Substitutions in an antibody Fv directed at an archaeal KEOPS subunit

The target is a subunit of the archaeal KEOPS complex, or possibly one domain of it. Its binding site comprises a helix face, neighbouring strands and a connecting loop.

Target sequence: MPEYSAEIRIFFSSEEEAEIALKAVSLELGQEFERNSKSSAGVEGSSVLLKVVAENATALKASVNSYLKLIGLTYDILGGNSYG

Starting Fv: VH: QVQLVESGGGVVQPGRSLRLSCAASGFTFSHYGMHWVRQTPDRGLEWVAIISFDGSNKFYADSVKGRFTISRDNYKNTLYLQMNSLRAEDTAVYFCARDLTRVVNSYDMGYWGQGTLVTVSS VL: DIQMTQSPSTLSASVGDRVTITCRASQSISDWFAWYQQKPGKAPKLLIYKASSLRTGVPSRFSGSGSGTEFTLTISGLQPDDFVTYYCLQQWGPPTFGQGTKVEIK

Modelled complex:
Amino acid sequence: MPEYSAEIRIFFSSEEEAEIALKAVSLELGQEFERNSKSSAGVEGSSVLLKVVAENATALKASVNSYLKLIGLTYDILGGNSYG
Amino acid sequence: QVQLVESGGGVVQPGRSLRLSCAASGFTFSHYGMHWVRQTPDRGLEWVAIISFDGSNKFYADSVKGRFTISRDNYKNTLYLQMNSLRAEDTAVYFCARDLTRVVNSYDMGYWGQGTLVTVSS
Amino acid sequence: DIQMTQSPSTLSASVGDRVTITCRASQSISDWFAWYQQKPGKAPKLLIYKASSLRTGVPSRFSGSGSGTEFTLTISGLQPDDFVTYYCLQQWGPPTFGQGTKVEIK
């Protein structure tokens, strides 16, 4: 039973920001059906810990890439662009 | 301590509706995913539905899809199960359960209520 | 749905015995698997999650093993309170329980 896995920790400036990111990735975690992978996520302090298990490397890459896009969008929204 | 108390069970005729409630206390309700699980002597335990901590995601067992709706009110610390088009095979003790941790999508059901009996009979 | 076949359905044993309960999944589920205990008239209680992680507060005589399709619960040194029913649960797909194993006094 070969399986491929990733654990990804993403750091945010605060626990509040990490919780916003958890909500964002949770929308993708809730997508049902036909999986070559399974994922979970939690908040630990001001970071999000994402775990992914997949049946093959292609599925792992696809899942990880999808979550990283959501994290990137979350960083953009939380924005180092505020000058106030 | 975590406390979950189901209510709303009773005897109903096939085709009717019933709404179950689960009152939560002793923890921050809005941080945890919640489940409904049912049990009969002949079929054992059957997972029914899950709702995410903020209510944004809901999933159902195939046996109840289209008939049951899980919902939550994070201001009232209450979980609900709306059961429509009830059938005899829906007769069971219904438990609400909380995720063990704040980890989303784990399905580890760490805390359970006492159950409420639903009987569907003509 | 992923079927969980639990064996045996009933197990007779004595206080102090070592017993094993097995669950087999109809497809690979990695370690997305848990064991529950249920006393008569009570809700199920989570014993072991992630196939082998013992929940805090559960006695160390309980242990779980397995990954993929075959999983075991071992109770080393049965105590009087252990003569109850045990259920396995797969968590890879829509969760499904095994049919249960009743542990009875011989």

Numbering is sequential along each chain, and residues without a VH or VL label belong to the target. The site's helical part spans Glu15 to Leu27, its loop Leu29 to Arg35, and its principal strand Ser37 to Val43. All structures and binding effects described here are computed predictions, and none has been measured.

The first round combines VH p.Asp54Tyr and VH p.Asn105Lys. In the starting design, the initial incumbent, the aspartate grazes Lys23 and the asparagine hydrogen-bonds to the Ser39 backbone. The variant ranks far lower. It has no reliable modelled pose, and neither substitution can be singled out.

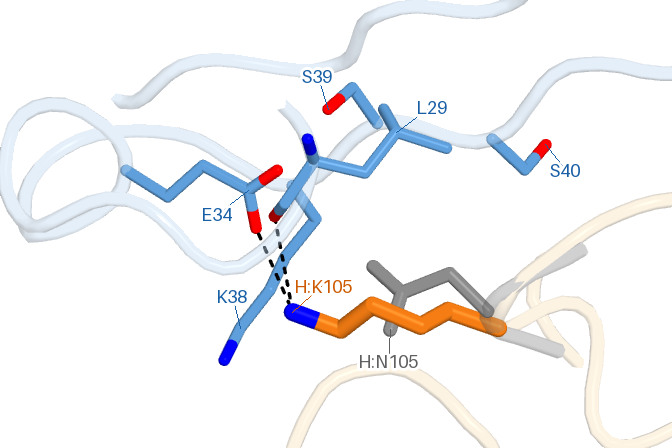
VH p.Asn105Lys, with the old side chain in gray, the new one in orange, and target residues including Lys38, Ser39 and Ser40 in blue. The close-ups each come from a single predicted structure, whose polar contacts are dashed; some don't hold up in repeat predictions, and the text doesn't count them.

VH p.Val103Ile next enlarges a valine that brushes Ser40, Ala41 and Gly42. This design ranks lower than the incumbent. Isoleucine makes the same marginal contacts, which leaves the decline unexplained.

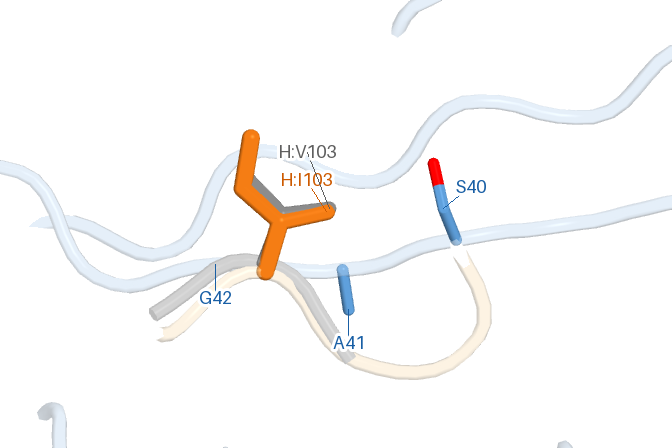
VH p.Val103Ile beside target Ser40, Ala41 and Gly42.

Round three pairs VH p.Val104Leu with VL p.Ser30Lys. The valine rests against Leu22 and Leu29 and shares a backbone hydrogen bond with Ala41, while the serine hydrogen-bonds to Glu3. The pair ranks far lower and cannot be placed with confidence. Leucine may be too long to preserve the backbone pairing, although the lysine could also be responsible.

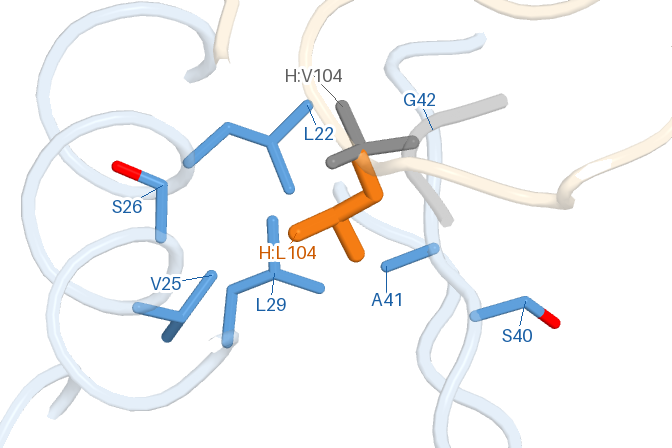
VH p.Val104Leu among target Leu22, Leu29 and Ala41.

VL p.Trp92Lys replaces a CDR-L3 tryptophan that lies against Ser37 and Lys38 and hydrogen-bonds to the latter through its backbone. The result ranks far lower. No dependable pose emerges, plausibly because a flexible, charged chain cannot supply the broad packing surface of an indole.

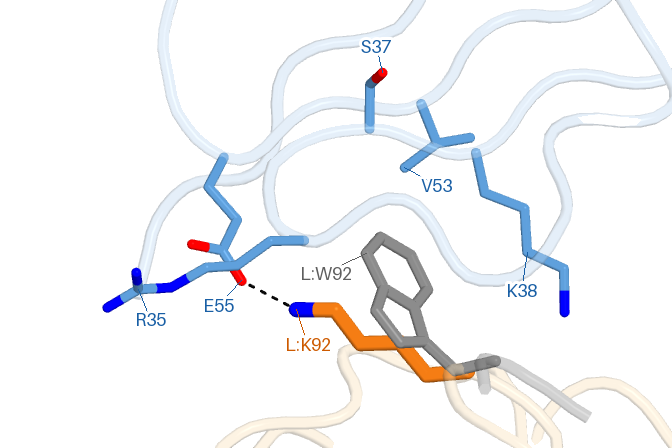
VL p.Trp92Lys near target Ser37, Lys38 and Val53.

In round five, VH p.Asn105His alters the CDR-H3 asparagine bonded to the Ser39 backbone. It ranks lower. Histidine instead contacts Leu29 and hydrogen-bonds to its backbone, suggesting that a bond to the loop is a poor exchange for one to the strand.

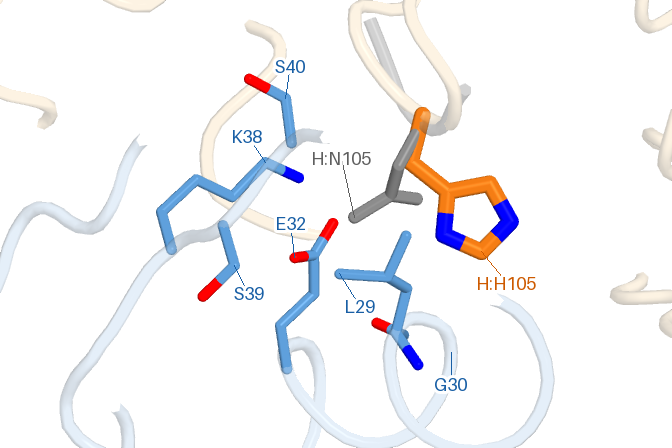
VH p.Asn105His with target Leu29, Gly30 and Ser39.

VH p.Phe59Asp and VH p.Arg102Phe together change a ring that covers Gly30 and an arginine that forms a salt bridge with Glu19. The variant ranks far lower, with no trustworthy pose. Both changes make the antibody more negative opposite a site rich in glutamates, which may be unfavourable, but their effects cannot be separated.

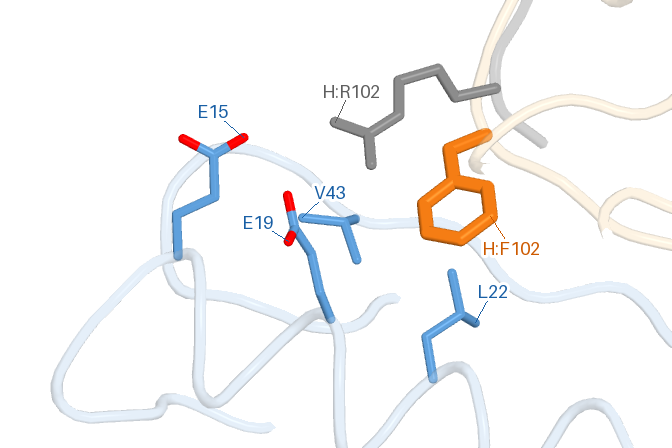
VH p.Arg102Phe near target Glu15, Glu19 and Val43.

Round seven introduces VL p.Ser28Leu, at a serine touching Met1, and VL p.Trp92Asp, at the tryptophan against Ser37 and Lys38. This combination ranks far lower and its placement is uncertain. Loss of the indole would account for both this result and round four, though the leucine may contribute.

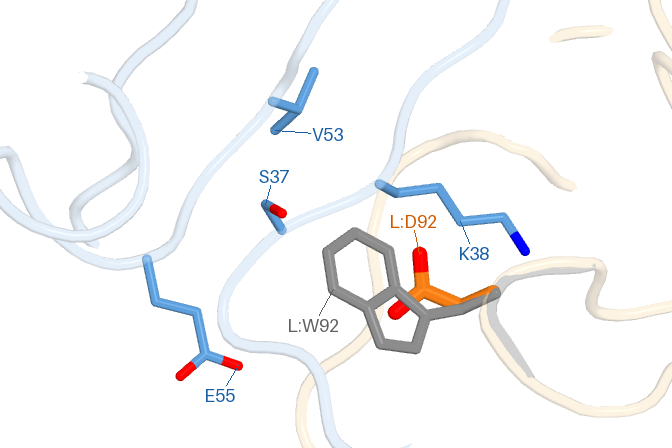
VL p.Trp92Asp, laid onto the earlier design's pose, near target Ser37 and Lys38.

VH p.Phe53Trp then accompanies VH p.Val103Pro. The phenylalanine sits on helix residues Leu22 and Lys23, and the valine skims Ser40 to Gly42. The design ranks far lower, without a credible pose. A larger ring might crowd the helix, or proline might distort CDR-H3 next to its backbone bond with Ala41.

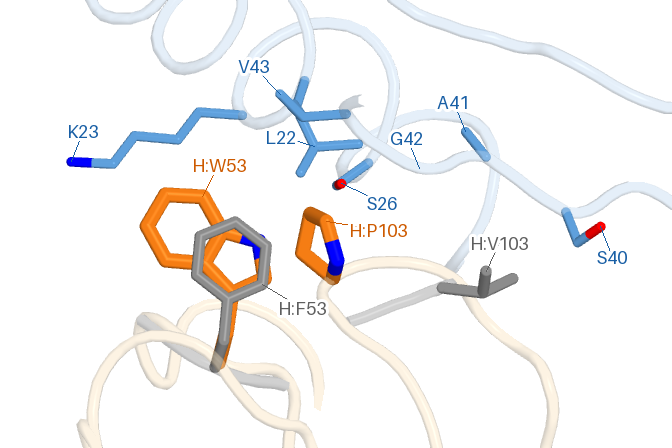
VH p.Phe53Trp and VH p.Val103Pro, laid onto the earlier design's pose, with target Leu22, Lys23 and Ser40 to Val43.

Round nine, VH p.Asn105Asp, exchanges the amide bonded to the Ser39 backbone for a carboxylate of similar size. It ranks far lower, and no contacts can be reliably assigned. Aspartate's side chain cannot donate a hydrogen bond, so it probably faces a backbone carbonyl with an uncompensated charge.

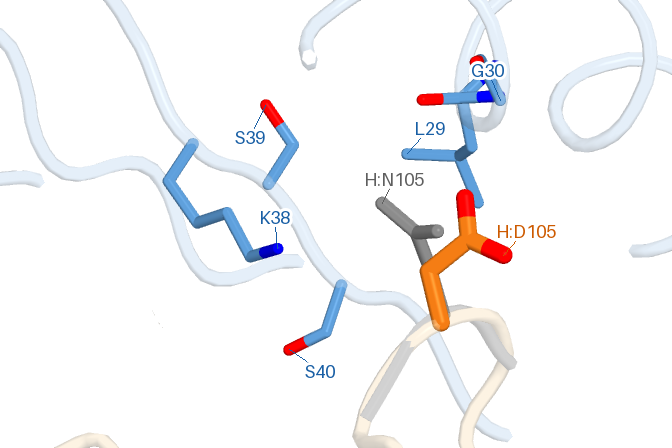
VH p.Asn105Asp beside target Lys38, Ser39 and Ser40.

VH p.Asn105Phe puts an aromatic ring in place of the same Ser39 partner. The variant ranks lower, and its pose is unresolved. Taken together, the replacements suggest that this position needs a compact, neutral hydrogen-bond donor.

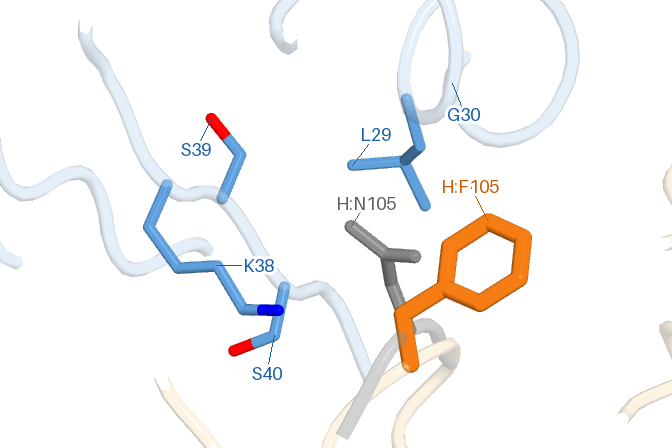
VH p.Asn105Phe with target Leu29, Gly30 and Ser39.

In round eleven, VH p.Arg102Lys keeps the positive charge of the residue paired with Glu19. The design ranks far lower and yields no convincing pose. Charge alone appears insufficient, and the reach and forked hydrogen bonding of arginine's guanidinium group probably matter.

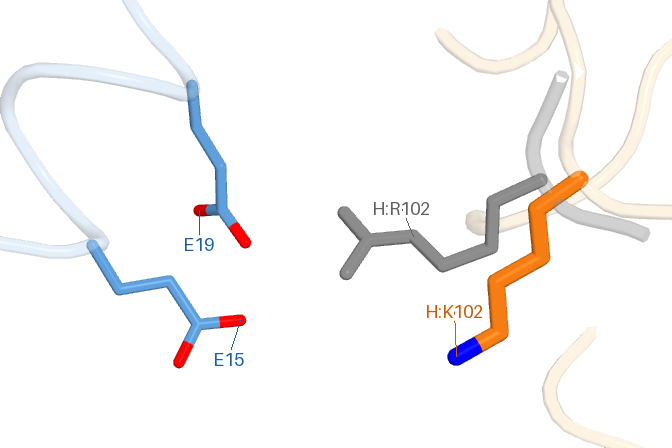
VH p.Arg102Lys near target Glu15 and Glu19.

Two CDR-H2 substitutions follow, VH p.Phe53His and VH p.Asn57Asp. The phenylalanine contacts Leu22 and Lys23, and the asparagine hydrogen-bonds to the Ser26 backbone. Together they rank far lower, leaving the binding geometry in doubt. Reduced hydrophobic packing, loss of a hydrogen-bond donor, or both could be the cause.

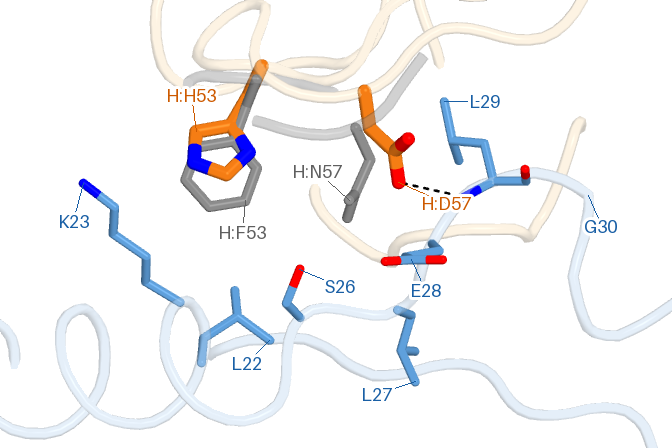
VH p.Phe53His and VH p.Asn57Asp with target Leu22, Lys23 and Ser26.

VH p.Arg102Pro removes the arginine that bridges to Glu19. Against the incumbent it ranks far lower, with no secure placement. Proline may constrain the loop, but the missing guanidinium is the simpler explanation, since it also fits phenylalanine and lysine.

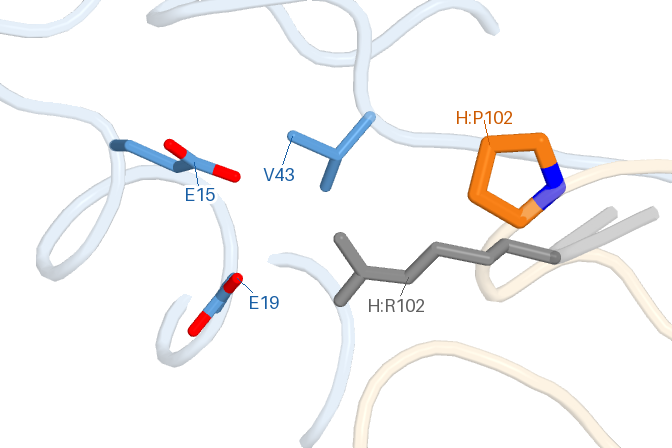
VH p.Arg102Pro near target Glu15, Glu19 and Val43.

Round fourteen combines VH p.Asn57Lys, at the asparagine bonded to the Ser26 backbone, with VL p.Arg55Asn, at a CDR-L2 position lacking persistent target contact. The variant ranks higher and becomes the incumbent, carrying both substitutions forward. The lysine hydrogen-bonds to the Leu27 backbone and lies along Leu27 and Gln31, while VL Asn55 makes no lasting contact. Elsewhere, VH Arg102 gains packing and a backbone hydrogen bond with Val43, and VH Val104 meets Ser26. A long, positive donor plausibly suits the exposed carbonyls at the helix end, although this round does not isolate the lysine's effect.

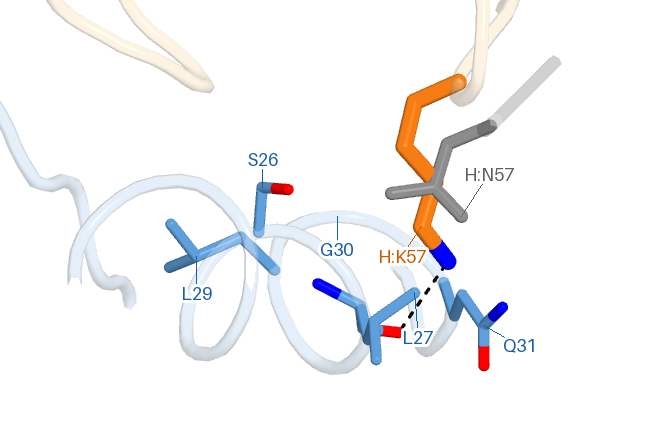
VH p.Asn57Lys beside target Ser26, Leu27 and Gln31.

On this background, VL p.Pro94Leu changes a CDR-L3 proline that just reaches Arg35. It ranks lower. Leucine only grazes Gln31, and although VH Lys57 gains a salt bridge with Glu32, VH Arg102 loses its backbone bond to Val43 and VH Val104 leaves Ser26. The proline may help indirectly, by holding a loop shape that seats the antibody.

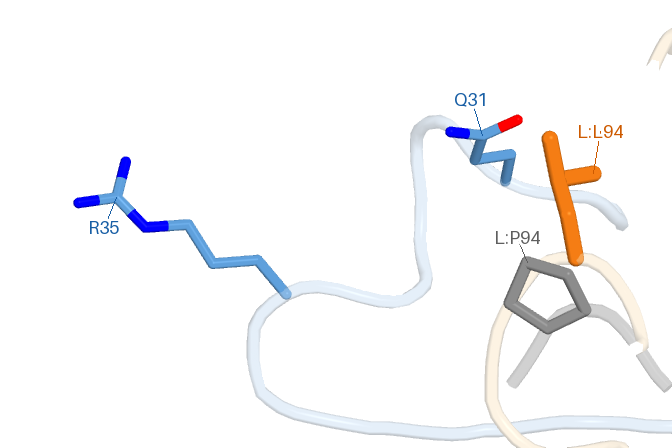
VL p.Pro94Leu with target Gln31 and Arg35.

VH p.Ser52Trp replaces a CDR-H2 serine that has no consistent contact with the target. The design ranks higher and is retained as the incumbent. The indole spreads over Ser26, Leu29 and Gly30, probably filling space that serine leaves open where the helix meets the loop. VH Val104 now packs against Ala41 instead of Leu22 and Ser26, and VH Lys57 gives up its packing with Leu27, losses that the added surface seems to outweigh.

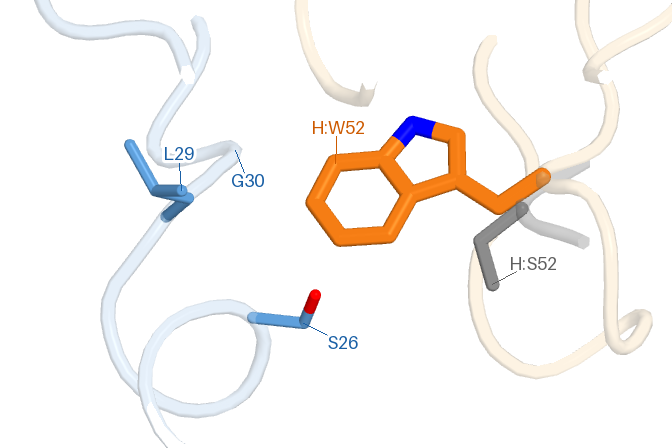
VH p.Ser52Trp beside target Ser26, Leu29 and Gly30.

Round seventeen joins VH p.Phe59Lys to VL p.Ser30Arg. In the incumbent, the phenylalanine rests on Gly30 and Glu32, and the serine lightly touches Val53. The pair ranks lower. The lysine hydrogen-bonds to the Gly30 backbone and contacts Gly30 and Phe33, while the arginine meets Glu3 and forms a salt bridge with Glu55. VH Val104 regains Leu22 and Leu29, but VH Lys57 loses a bond to the Ser26 backbone and VH Arg102 loses its hold on Val43. The new contacts may shift the antibody away from more valuable ones, through either substitution.

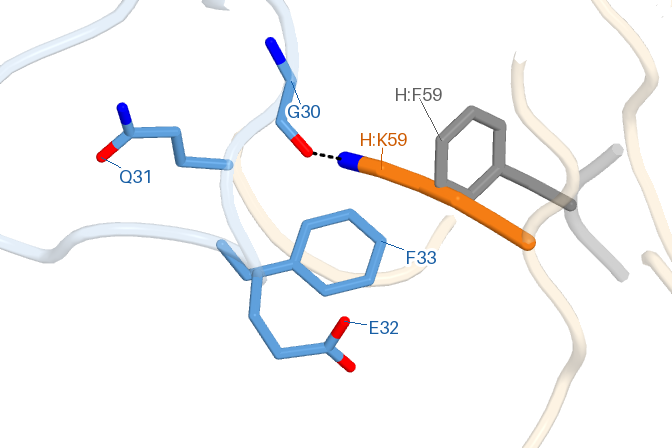
VH p.Phe59Lys with target Gly30, Glu32 and Phe33.

VH p.Arg102Lys and VH p.Val103Ile are then tried together. The arginine now forms salt bridges with Glu15 and Glu19, packs against Glu19 and Val43 and pairs with the Val43 backbone, while the valine lies on Gly42. The variant ranks far lower. Lysine makes only glancing contact with the two glutamates, Ala41 and Gly42, and isoleucine merely skims the strand. VH Val104 moves from Ala41 towards Leu22 and Leu29 and VH Phe59 reaches Phe33, while packing at Ser40 and Lys51 is lost. Each substitution also ranks lower alone in the starting design, so both may contribute.

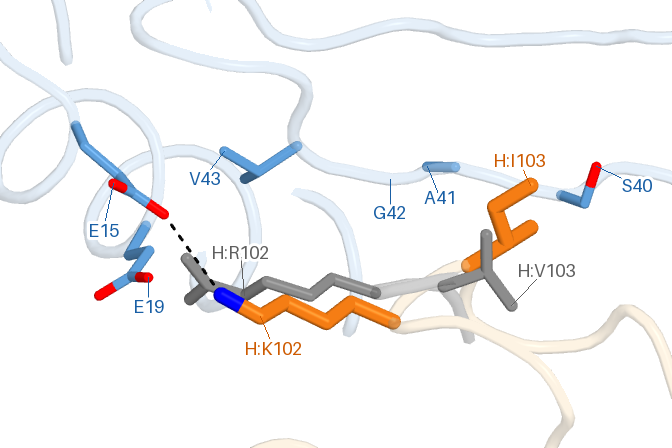
VH p.Arg102Lys and VH p.Val103Ile with target Glu15, Glu19 and Ser40 to Val43.

The best design is that of round sixteen, carrying VH p.Ser52Trp, VH p.Asn57Lys and VL p.Arg55Asn. It ranks far higher than the start, and its interface is predicted with moderate confidence.

Final Fv: VH: QVQLVESGGGVVQPGRSLRLSCAASGFTFSHYGMHWVRQTPDRGLEWVAIIWFDGSKKFYADSVKGRFTISRDNYKNTLYLQMNSLRAEDTAVYFCARDLTRVVNSYDMGYWGQGTLVTVSS VL: DIQMTQSPSTLSASVGDRVTITCRASQSISDWFAWYQQKPGKAPKLLIYKASSLNTGVPSRFSGSGSGTEFTLTISGLQPDDFVTYYCLQQWGPPTFGQGTKVEIK

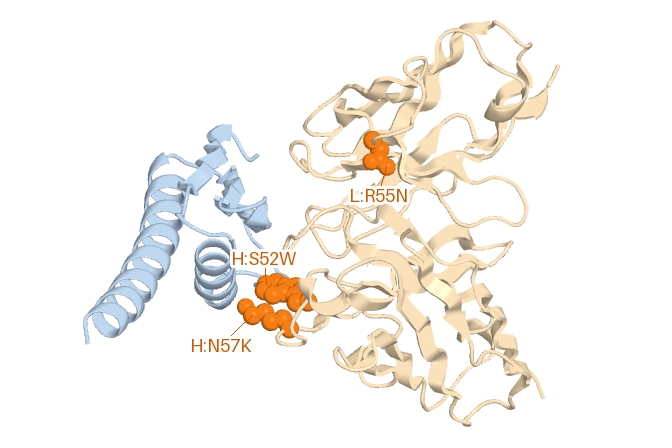
The final complex, with the target in pale blue, the binder in pale orange and side chains that differ from the start as orange spheres.

The predictions favour a binder whose CDR-H3 lies closely along the target strand. VH Arg102 supplies a guanidinium for Glu15 and Glu19, the compact VH Val103 and VH Val104 fit against Gly42 and Ala41, and VH Asn105 offers a small neutral donor to the Ser39 backbone. Further along, VL Trp32 and VL Trp92 provide aromatic surface around Lys38. At the helix end and loop, the predictions favour a large aromatic at VH 52 and, less certainly, a long positive donor at VH 57, with VH Phe53 and VH Phe59 retained. VH Asp54 and VL Asp31 add modelled salt bridges to Lys23 and Lys51, respectively.

The changes to avoid are replacing VH Arg102, even with lysine, adding charge or bulk at VH 105, enlarging VH Val103, putting a charged residue at VL 92, and exchanging VL Pro94 for leucine. Predicted binding benefits most clearly from covering unused surface beside CDR-H2 while the backbone bonds to Ser39, Ala41 and Val43 stay intact.